# A helical minibinder against a Gaiella monooxygenase

The starting design is a 77-residue helical minibinder that rests mainly by its fourth helix on the target, an antibiotic biosynthesis monooxygenase from Gaiella sp.

Target sequence: MFARVTTYELEEGRASESIDVFEPAIGRIRDLDGFVDAYFLVERDGRHAVTMTLWETLDTMERSRVSASSARTEAARDAGAEVTSTYELEVGIHSGASDAGRAMLGGRSRM

Starting design: MSQEAWEKVKSRLKAALRAGPKAREALAEVIRAAIEAEGGNFDLDEFIERLGELDASSNELDLVVNVLKQADEEYNQ

Structure prediction before any mutation:
């Protein structure tokens, strides 16, 4: 399993707005081959944010590069965010807690 | 864009990415010329897809895509 991790610097006070802007950007890549999962993480009382997208294989992660760049740059422009770094990584350790949240009726447990 | 036209643009984009501090300006010159040459027939989504042939890093792709989207917006004002 492979990850693309991008870091951002937000304009002060725009964390909530950034979530709304980045959600459609993730939506543009979720249907690509090998997509596993995605997270948009925001620093509660700060200006840092992170996207992490997970891919089944190195090849699927690499093939997503252009689409990911297009989505990321559009979202960053709309949010007034600056992309500070991007890393393409292999997942060395993947450890999960209980799956109790996935038992929720009538809803998706995660994206 | 014809394959012949794309090969010329691709070569210029690779050279522009090596321009150091002037890379953004050099990319803008190449991209604006490519958009102008298509004369309103420029397909932004097709051009983005072809950027996969650059063999570029994610950071380099972000730079190219940012310049590309800005130049496309300027042309269509």
């Amino acid at each position: 399993m492979f990850a693309r991790v991008t870091t951002y610097e937000l304009e002060e006070g725009r964390a909530s707005e950034s979530i709304d802007v980045f959600e459609p950007a993730i939506g543009r890549i979720r249907d690509l081959d090998g997509f596993v999962d995605a997270y948009f993480l925001v620093e509660r009382d700060g200006r840092h944010a992170v996207t992490m997208t997970l891919w089944e294989t190195l090849d699927t992660m690499e093939r997503s590069r252009v689409s990911a760049s297009s989505a990321r740059t559009e979202a960053a422009r709309d949010a007034g965010a600056e992309v500070t770094s991007t890393y393409e990584l292999e997942v060395g350790i993947h450890s999960g807690a209980s799956d109790a949240g996935r038992a929720m009726l009538g809803g998706r447990s995660r994206m | 864009m014809s394959q012949e036209a794309w090969e010329k643009v691709k070569s210029r984009l690779k050279a522009a990415l090596r321009a150091g501090p002037k890379a953004r300006e050099a990319l803008a010159e190449v991209i604006r010329a490519a958009i102008e040459a298509e004369g309103g027939n420029f397909d932004l989504d097709e051009f983005i897809e072809r950027l996969g042939e650059l063999d570029a890093s994610s950071n380099e792709l972000d730079l190219v895509v940012n310049v590309l989207k800005q130049a496309d917006e300027e042309y269509n004002q």

Binder helix 4 follows a target helix that carries Arg65 through Arg77. At its N-terminal end, binder Ser58 reaches the target's strand residues Thr86 and Glu88. In the middle, binder Leu61, Asp62, Val65 and Asn66 meet the target helix. Farther along, binder Lys69 and Glu73 form salt bridges with target Glu74 and Arg77, respectively.

All structures and binding outcomes described here are computer predictions, not measurements. Each variant is built on, and compared with, the working design, meaning the best design up to that point.

## Helix 3 and the start of helix 4

The first variant, E49R, reverses the charge of a binder helix 3 residue that only grazes target Val66. It is predicted to bind about as well as the starting design and is not kept. Arg49 remains just as marginal a contact, while binder Lys69 loses a hydrogen bond to target Ser70. Neither side chain at position 49 has a charged partner on the target, which may be why the reversal matters little.

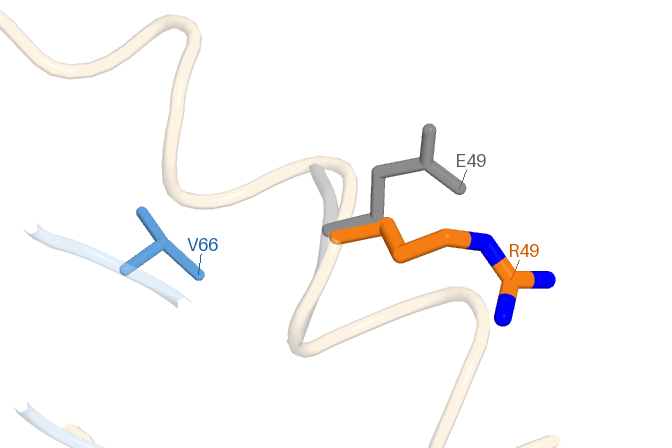
The E49R substitution is shown beside target Val66, with the old side chain in gray, the new one in orange and target residues in blue. The close-ups each come from a single predicted structure, whose polar contacts are dashed; a bond that most other predictions lack is treated as absent in the text.

The next variant combines L51I and L61M. Binder Leu51, in helix 3, makes only glancing contact with target Val66, whereas Leu61 lies against both Arg65 and Val66. Under this pair, the interface is predicted to become weaker, and both leucines stay. Ile51 now packs against Val66, and Met61 keeps the leucine's contacts while adding a backbone hydrogen bond with target Ser69. However, binder Lys69 trades its salt bridge with target Glu74 for a hydrogen bond to Thr73. That loss may outweigh the gains, but the effect cannot be assigned to either substitution alone.

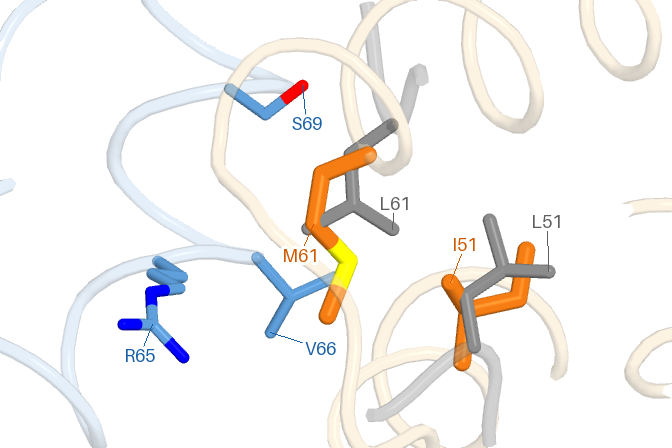
L61M and L51I are shown with target Arg65, Val66 and Ser69.

S58A removes the hydroxyl from binder Ser58, which sits against target Thr86 and hydrogen-bonds to Glu88. The predicted affinity moves downward, so the serine is retained. Ala58 touches target Arg65, Thr86 and Glu88, but the hydrogen bond is gone. Other contacts shift too: binder Asn59 and Asp62 gain hydrogen bonds to Thr86, while Asp62 and Lys69 lose backbone hydrogen bonds with the target helix. This charged patch probably suits a polar side chain better than a methyl group.

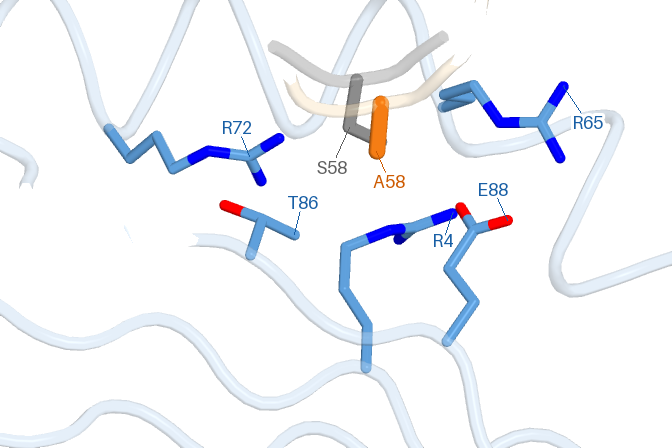
S58A is shown among target Arg4, Arg65, Arg72, Thr86 and Glu88.

## The middle of helix 4

D62S shortens and neutralizes binder Asp62, which hydrogen-bonds to target Ser69, forms a salt bridge with Arg72 and leans on Thr73. In the prediction, this variant falls far behind the working design and is dropped. It cannot be placed reliably on the target, so its contacts are unknown. Serine lacks the charge and reach of the carboxylate, suggesting that the link to Arg72 helps anchor the helix.

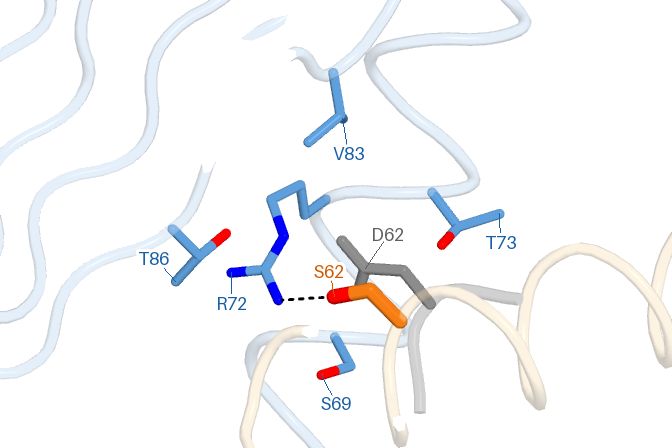
D62S is shown with target Ser69, Arg72, Thr73, Val83 and Thr86.

V65R puts a long, positive side chain in place of binder Val65, which packs against target Thr73. The change seems to hurt predicted binding severely and is discarded. Again, no dependable binding pose emerges. A plausible explanation is that arginine is too large for this close contact between helices and brings positive charge to a face already rich in arginines.

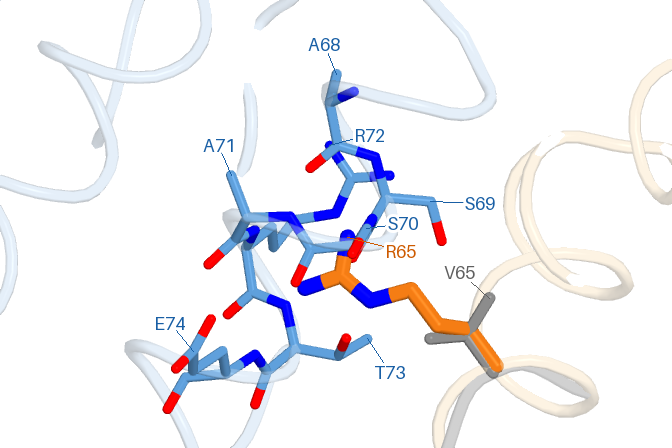
V65R, overlaid on the working design's pose, is shown against the target helix from Ala68 to Glu74.

K69F replaces binder Lys69 with an aromatic residue. The lysine hydrogen-bonds to target Ser70 and pairs with Glu74, but also lies near the like charge of target Arg28. This variant is a stronger predicted binder and becomes the working design. Phe69 lies across target Thr73, Glu74 and Arg77. Elsewhere, binder Asn59 gains a hydrogen bond to the backbone of target Thr86, and binder Asp62 and Asn66 no longer pack against Thr73. The ring probably covers the nonpolar portions of its three neighbors while removing the repulsion from Arg28, more than repaying the lost polar bonds.

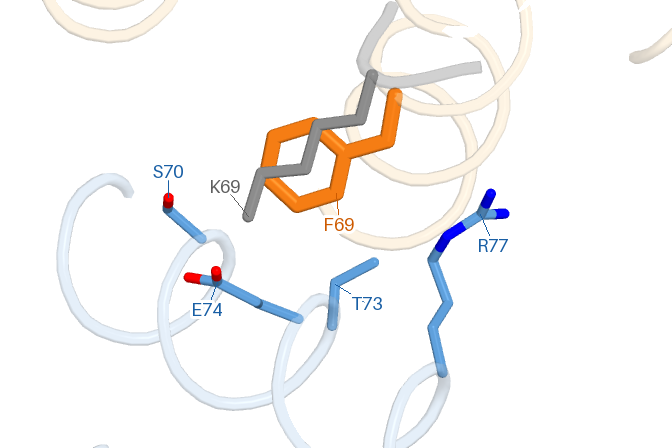
K69F is shown with target Ser70, Thr73, Glu74 and Arg77.

## Around target Val66 and Ser69

G52M adds a side chain to binder helix 3, where Gly52 only brushes target Val66. The modelled interface becomes neither stronger nor weaker, and the glycine stays. Met52 does pack against Val66, but this apparently peripheral contact may bury too little surface to matter.

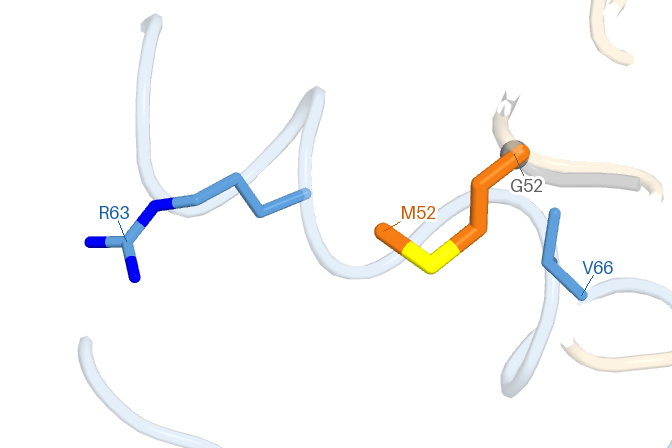
G52M is shown near target Arg63 and Val66.

L61E introduces an acid at binder Leu61, whose partners are target Arg65 and Val66. The computed affinity drops sharply, no trustworthy pose is found, and the variant is set aside. Although glutamate could in principle pair with Arg65, the site probably requires nonpolar surface against Val66 and the hydrocarbon stem of the arginine. Shielding a carboxylate from water there would be costly.

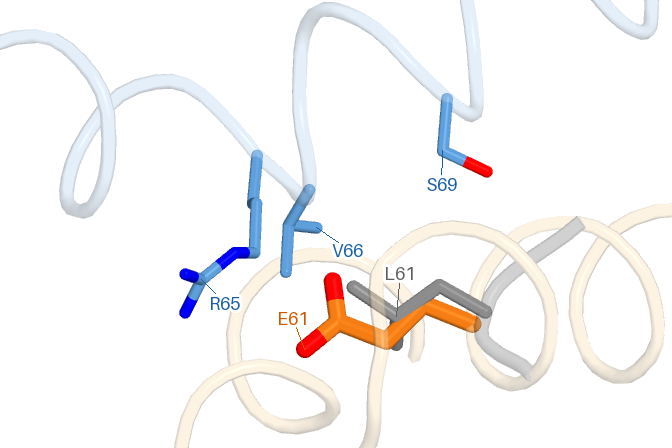
L61E, overlaid on the working design's pose, is shown with target Arg65, Val66 and Ser69.

D62N preserves the shape of binder Asp62 but removes its charge. In the working design, the aspartate hydrogen-bonds to target Ser69 and both packs against and forms a salt bridge with Arg72. The variant is predicted to underperform by a wide margin and is not kept. Asn62 still hydrogen-bonds to Ser69, makes hydrogen bonds to target Arg72 and Thr86, and touches Val83, but the salt bridge is lost. Together with D62S, this suggests that the negative charge itself matters and that neutral hydrogen bonds cannot replace it.

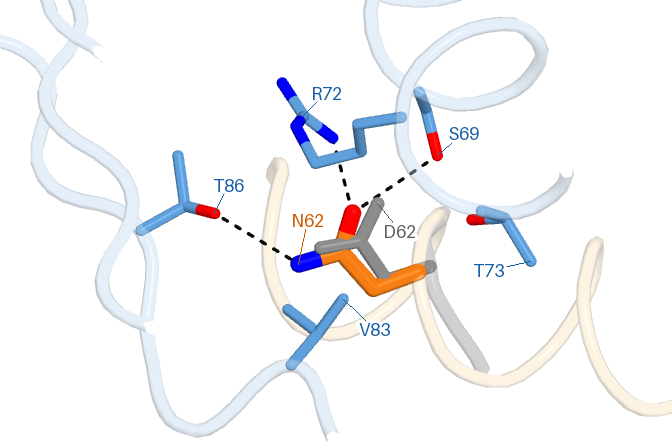
D62N is shown with target Ser69, Arg72, Thr73, Val83 and Thr86.

L61Y places an aromatic ring where binder Leu61 meets target Arg65 and Val66. The change seems to help predicted binding, and Tyr61 joins Phe69 in the working design. The tyrosine keeps both packing contacts and adds a backbone hydrogen bond with target Ser69. Binder Ala56 gains a backbone hydrogen bond with target Arg65, and Ser58 bonds to target Arg4, while Ser58 and Asn59 lose their contacts with Thr86. Because Met61 also bonds to Ser69 in a weaker predicted variant, the likelier advantage is the broad ring, which can cover an arginine and a valine together.

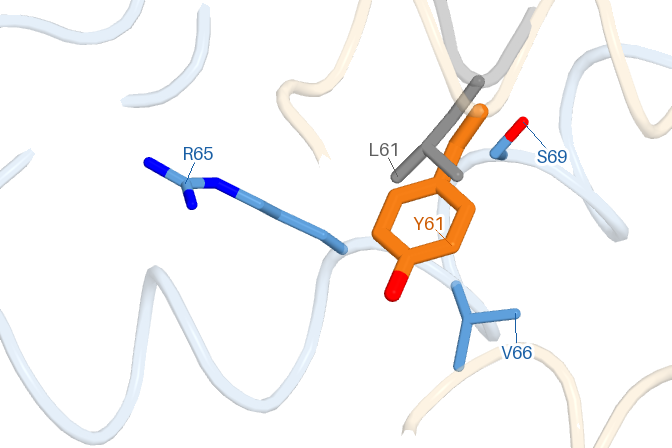
L61Y is shown with target Arg65, Val66 and Ser69.

## Around target Glu74 and Arg77

F69R restores a positive charge at binder position 69, where the phenylalanine covers target Thr73, Glu74 and Arg77. The variant is a weaker predicted binder, so Phe69 stays. Arg69 hydrogen-bonds to target Ser70 and Thr73 and packs against Glu74, but loses the Arg77 contact and, like the original lysine, approaches target Arg28. Packing against Thr73 also passes from binder Val65 to Asp62 and Asn66. The two basic residues tested here support the same inference: this site prefers an uncharged ring to a cation near Arg28.

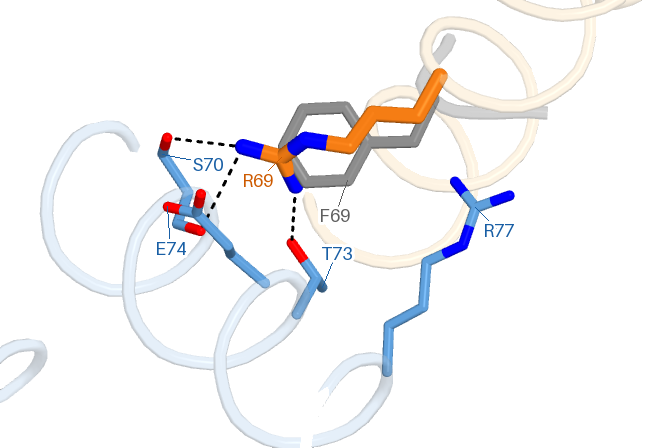
F69R is shown with target Ser70, Thr73, Glu74 and Arg77.

E73P substitutes proline for binder Glu73, the helix 4 residue that forms a salt bridge with target Arg77. The interface is predicted to become much weaker, and the variant is dropped. Pro73 has no persistent contact with the target, and binder Phe69 loses its packing against Arg77. Beyond removing the charge, proline lacks a backbone amide hydrogen and may distort this end of the helix.

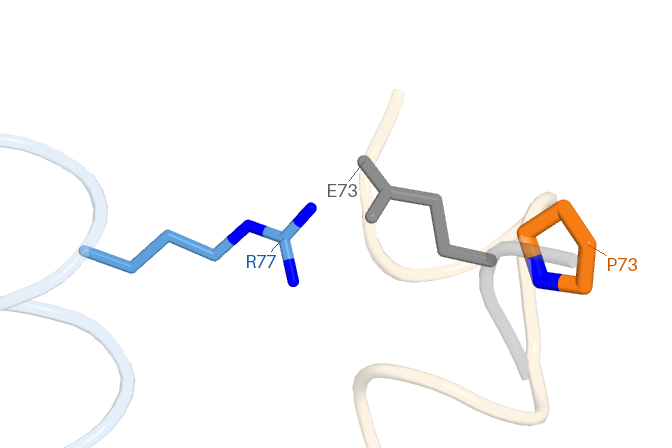
E73P is shown with target Arg77.

E73F replaces the same binder glutamate, Arg77's salt-bridge partner, with a residue more compatible with a helix. The predicted affinity again moves far downward, and Glu73 is retained. Phe73 finds no stable partner, and a new hydrogen bond from binder Asp62 to target Thr86 does not compensate. Helix distortion is therefore unlikely to be the whole explanation for the proline result. In this working design, both substitutions remove the only salt bridge to Arg77.

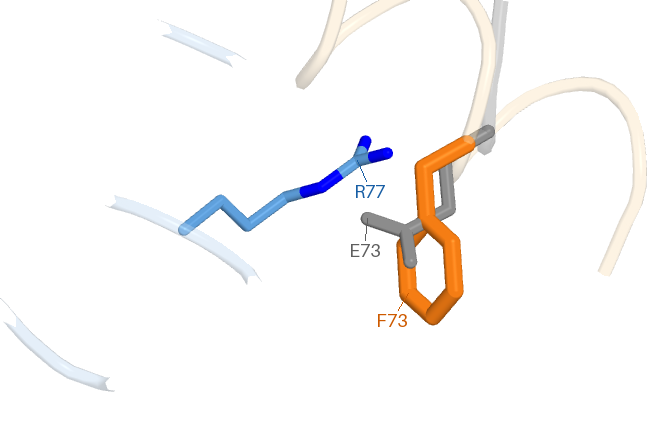
E73F is shown with target Arg77.

## The two ends of helix 4

S57A removes the hydroxyl of binder Ser57, a loop residue just before helix 4 that makes only slight contact with target Arg65. The variant is predicted to perform far below the working design, with no reliable pose, and is discarded. The contacts do not explain so large an effect. Serine often caps the start of a helix, so it may help position helix 4 from within the binder.

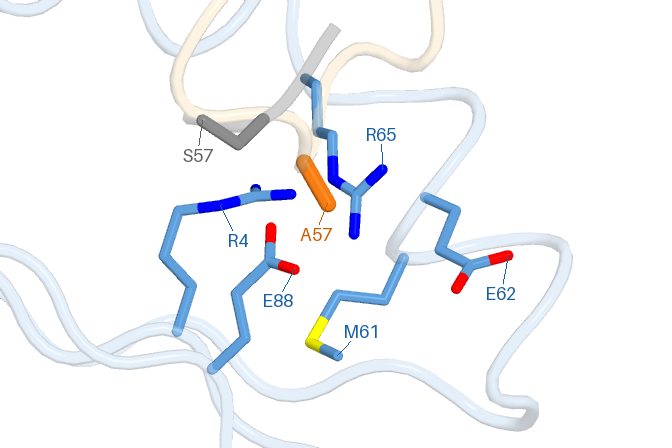
S57A, overlaid on the working design's pose, is shown with target Arg4, Met61, Glu62, Arg65 and Glu88.

Another variant combines S58D and Q70D. Binder Ser58 hydrogen-bonds to target Arg4 and Glu88, while binder Gln70 lies at the edge of contact with target Arg77. The pair seems to help predicted binding, and both substitutions enter the working design. Asp58 forms salt bridges with target Arg4 and Arg72, adds a backbone hydrogen bond with Arg72, and packs against Thr86 and Glu88. Asp70 forms a salt bridge with Arg77, which also gains hydrogen bonds with binder Asn66. The added arginine pairings probably outweigh the repulsion between Asp58 and Glu88 and the loss of binder Ala56's bond to target Arg65. Neither substitution is tested alone, so their individual contributions are unknown.

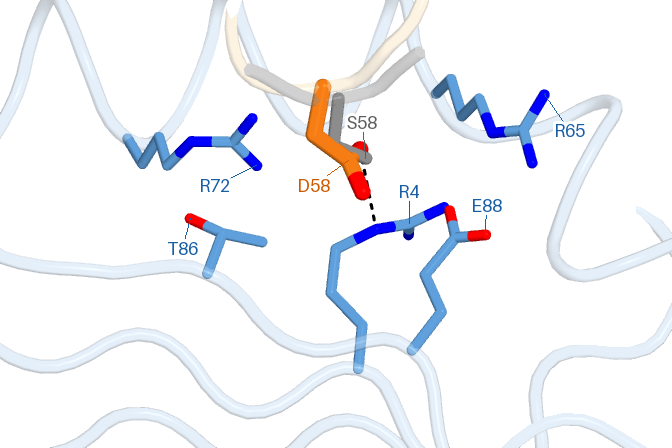
S58D is shown among target Arg4, Arg65, Arg72, Thr86 and Glu88.

E73Y revisits binder Glu73, which still forms a salt bridge with target Arg77. The variant is predicted to be about as effective a binder as the working design and is not adopted. Like proline and phenylalanine before it, Tyr73 makes no lasting target contact. The loss may be tolerated because binder Asp70 and Asn66 now engage Arg77. Both the side chain and the background differ from the earlier variants, however, so this remains an inference.

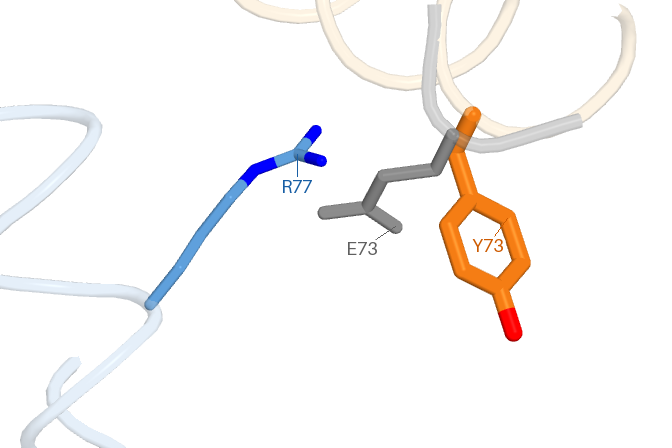
E73Y is shown with target Arg77.

## The resulting interface

The best design overall carries S58D, L61Y, K69F and Q70D. It is predicted to bind far better than the starting design, and its interface is modelled with confidence.

Final design: MSQEAWEKVKSRLKAALRAGPKAREALAEVIRAAIEAEGGNFDLDEFIERLGELDASDNEYDLVVNVLFDADEEYNQ

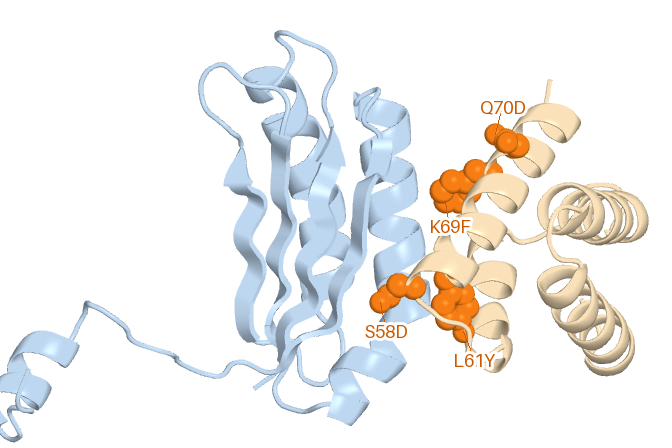
The whole final complex is shown with the target in pale blue, the binder in pale orange and the side chains that differ from the start as orange spheres.

The predictions favor a binder helix that meets the target's arginines with acids and covers the surface between them with aromatic rings. Binder position 62 needs its negative charge opposite target Arg72. Aspartates at binder positions 58 and 70, favored as a pair, reach target Arg4 and Arg72 at one end and Arg77 at the other. Arg77 appears to need at least one acidic partner, with binder Glu73 seemingly less important once Asp70 is present. The preferred packing residues are binder Tyr61 over target Arg65 and Val66, the compact Val65 against Thr73, and Phe69 over Thr73, Glu74 and Arg77.

The predictions argue against neutralizing binder position 62, placing an acid at 61, placing positive charge at 65 or 69, stripping the polar group from 57 or 58, or putting proline at 73. The single substitutions tested in helix 3, at positions 49 and 52, offer no predicted gain.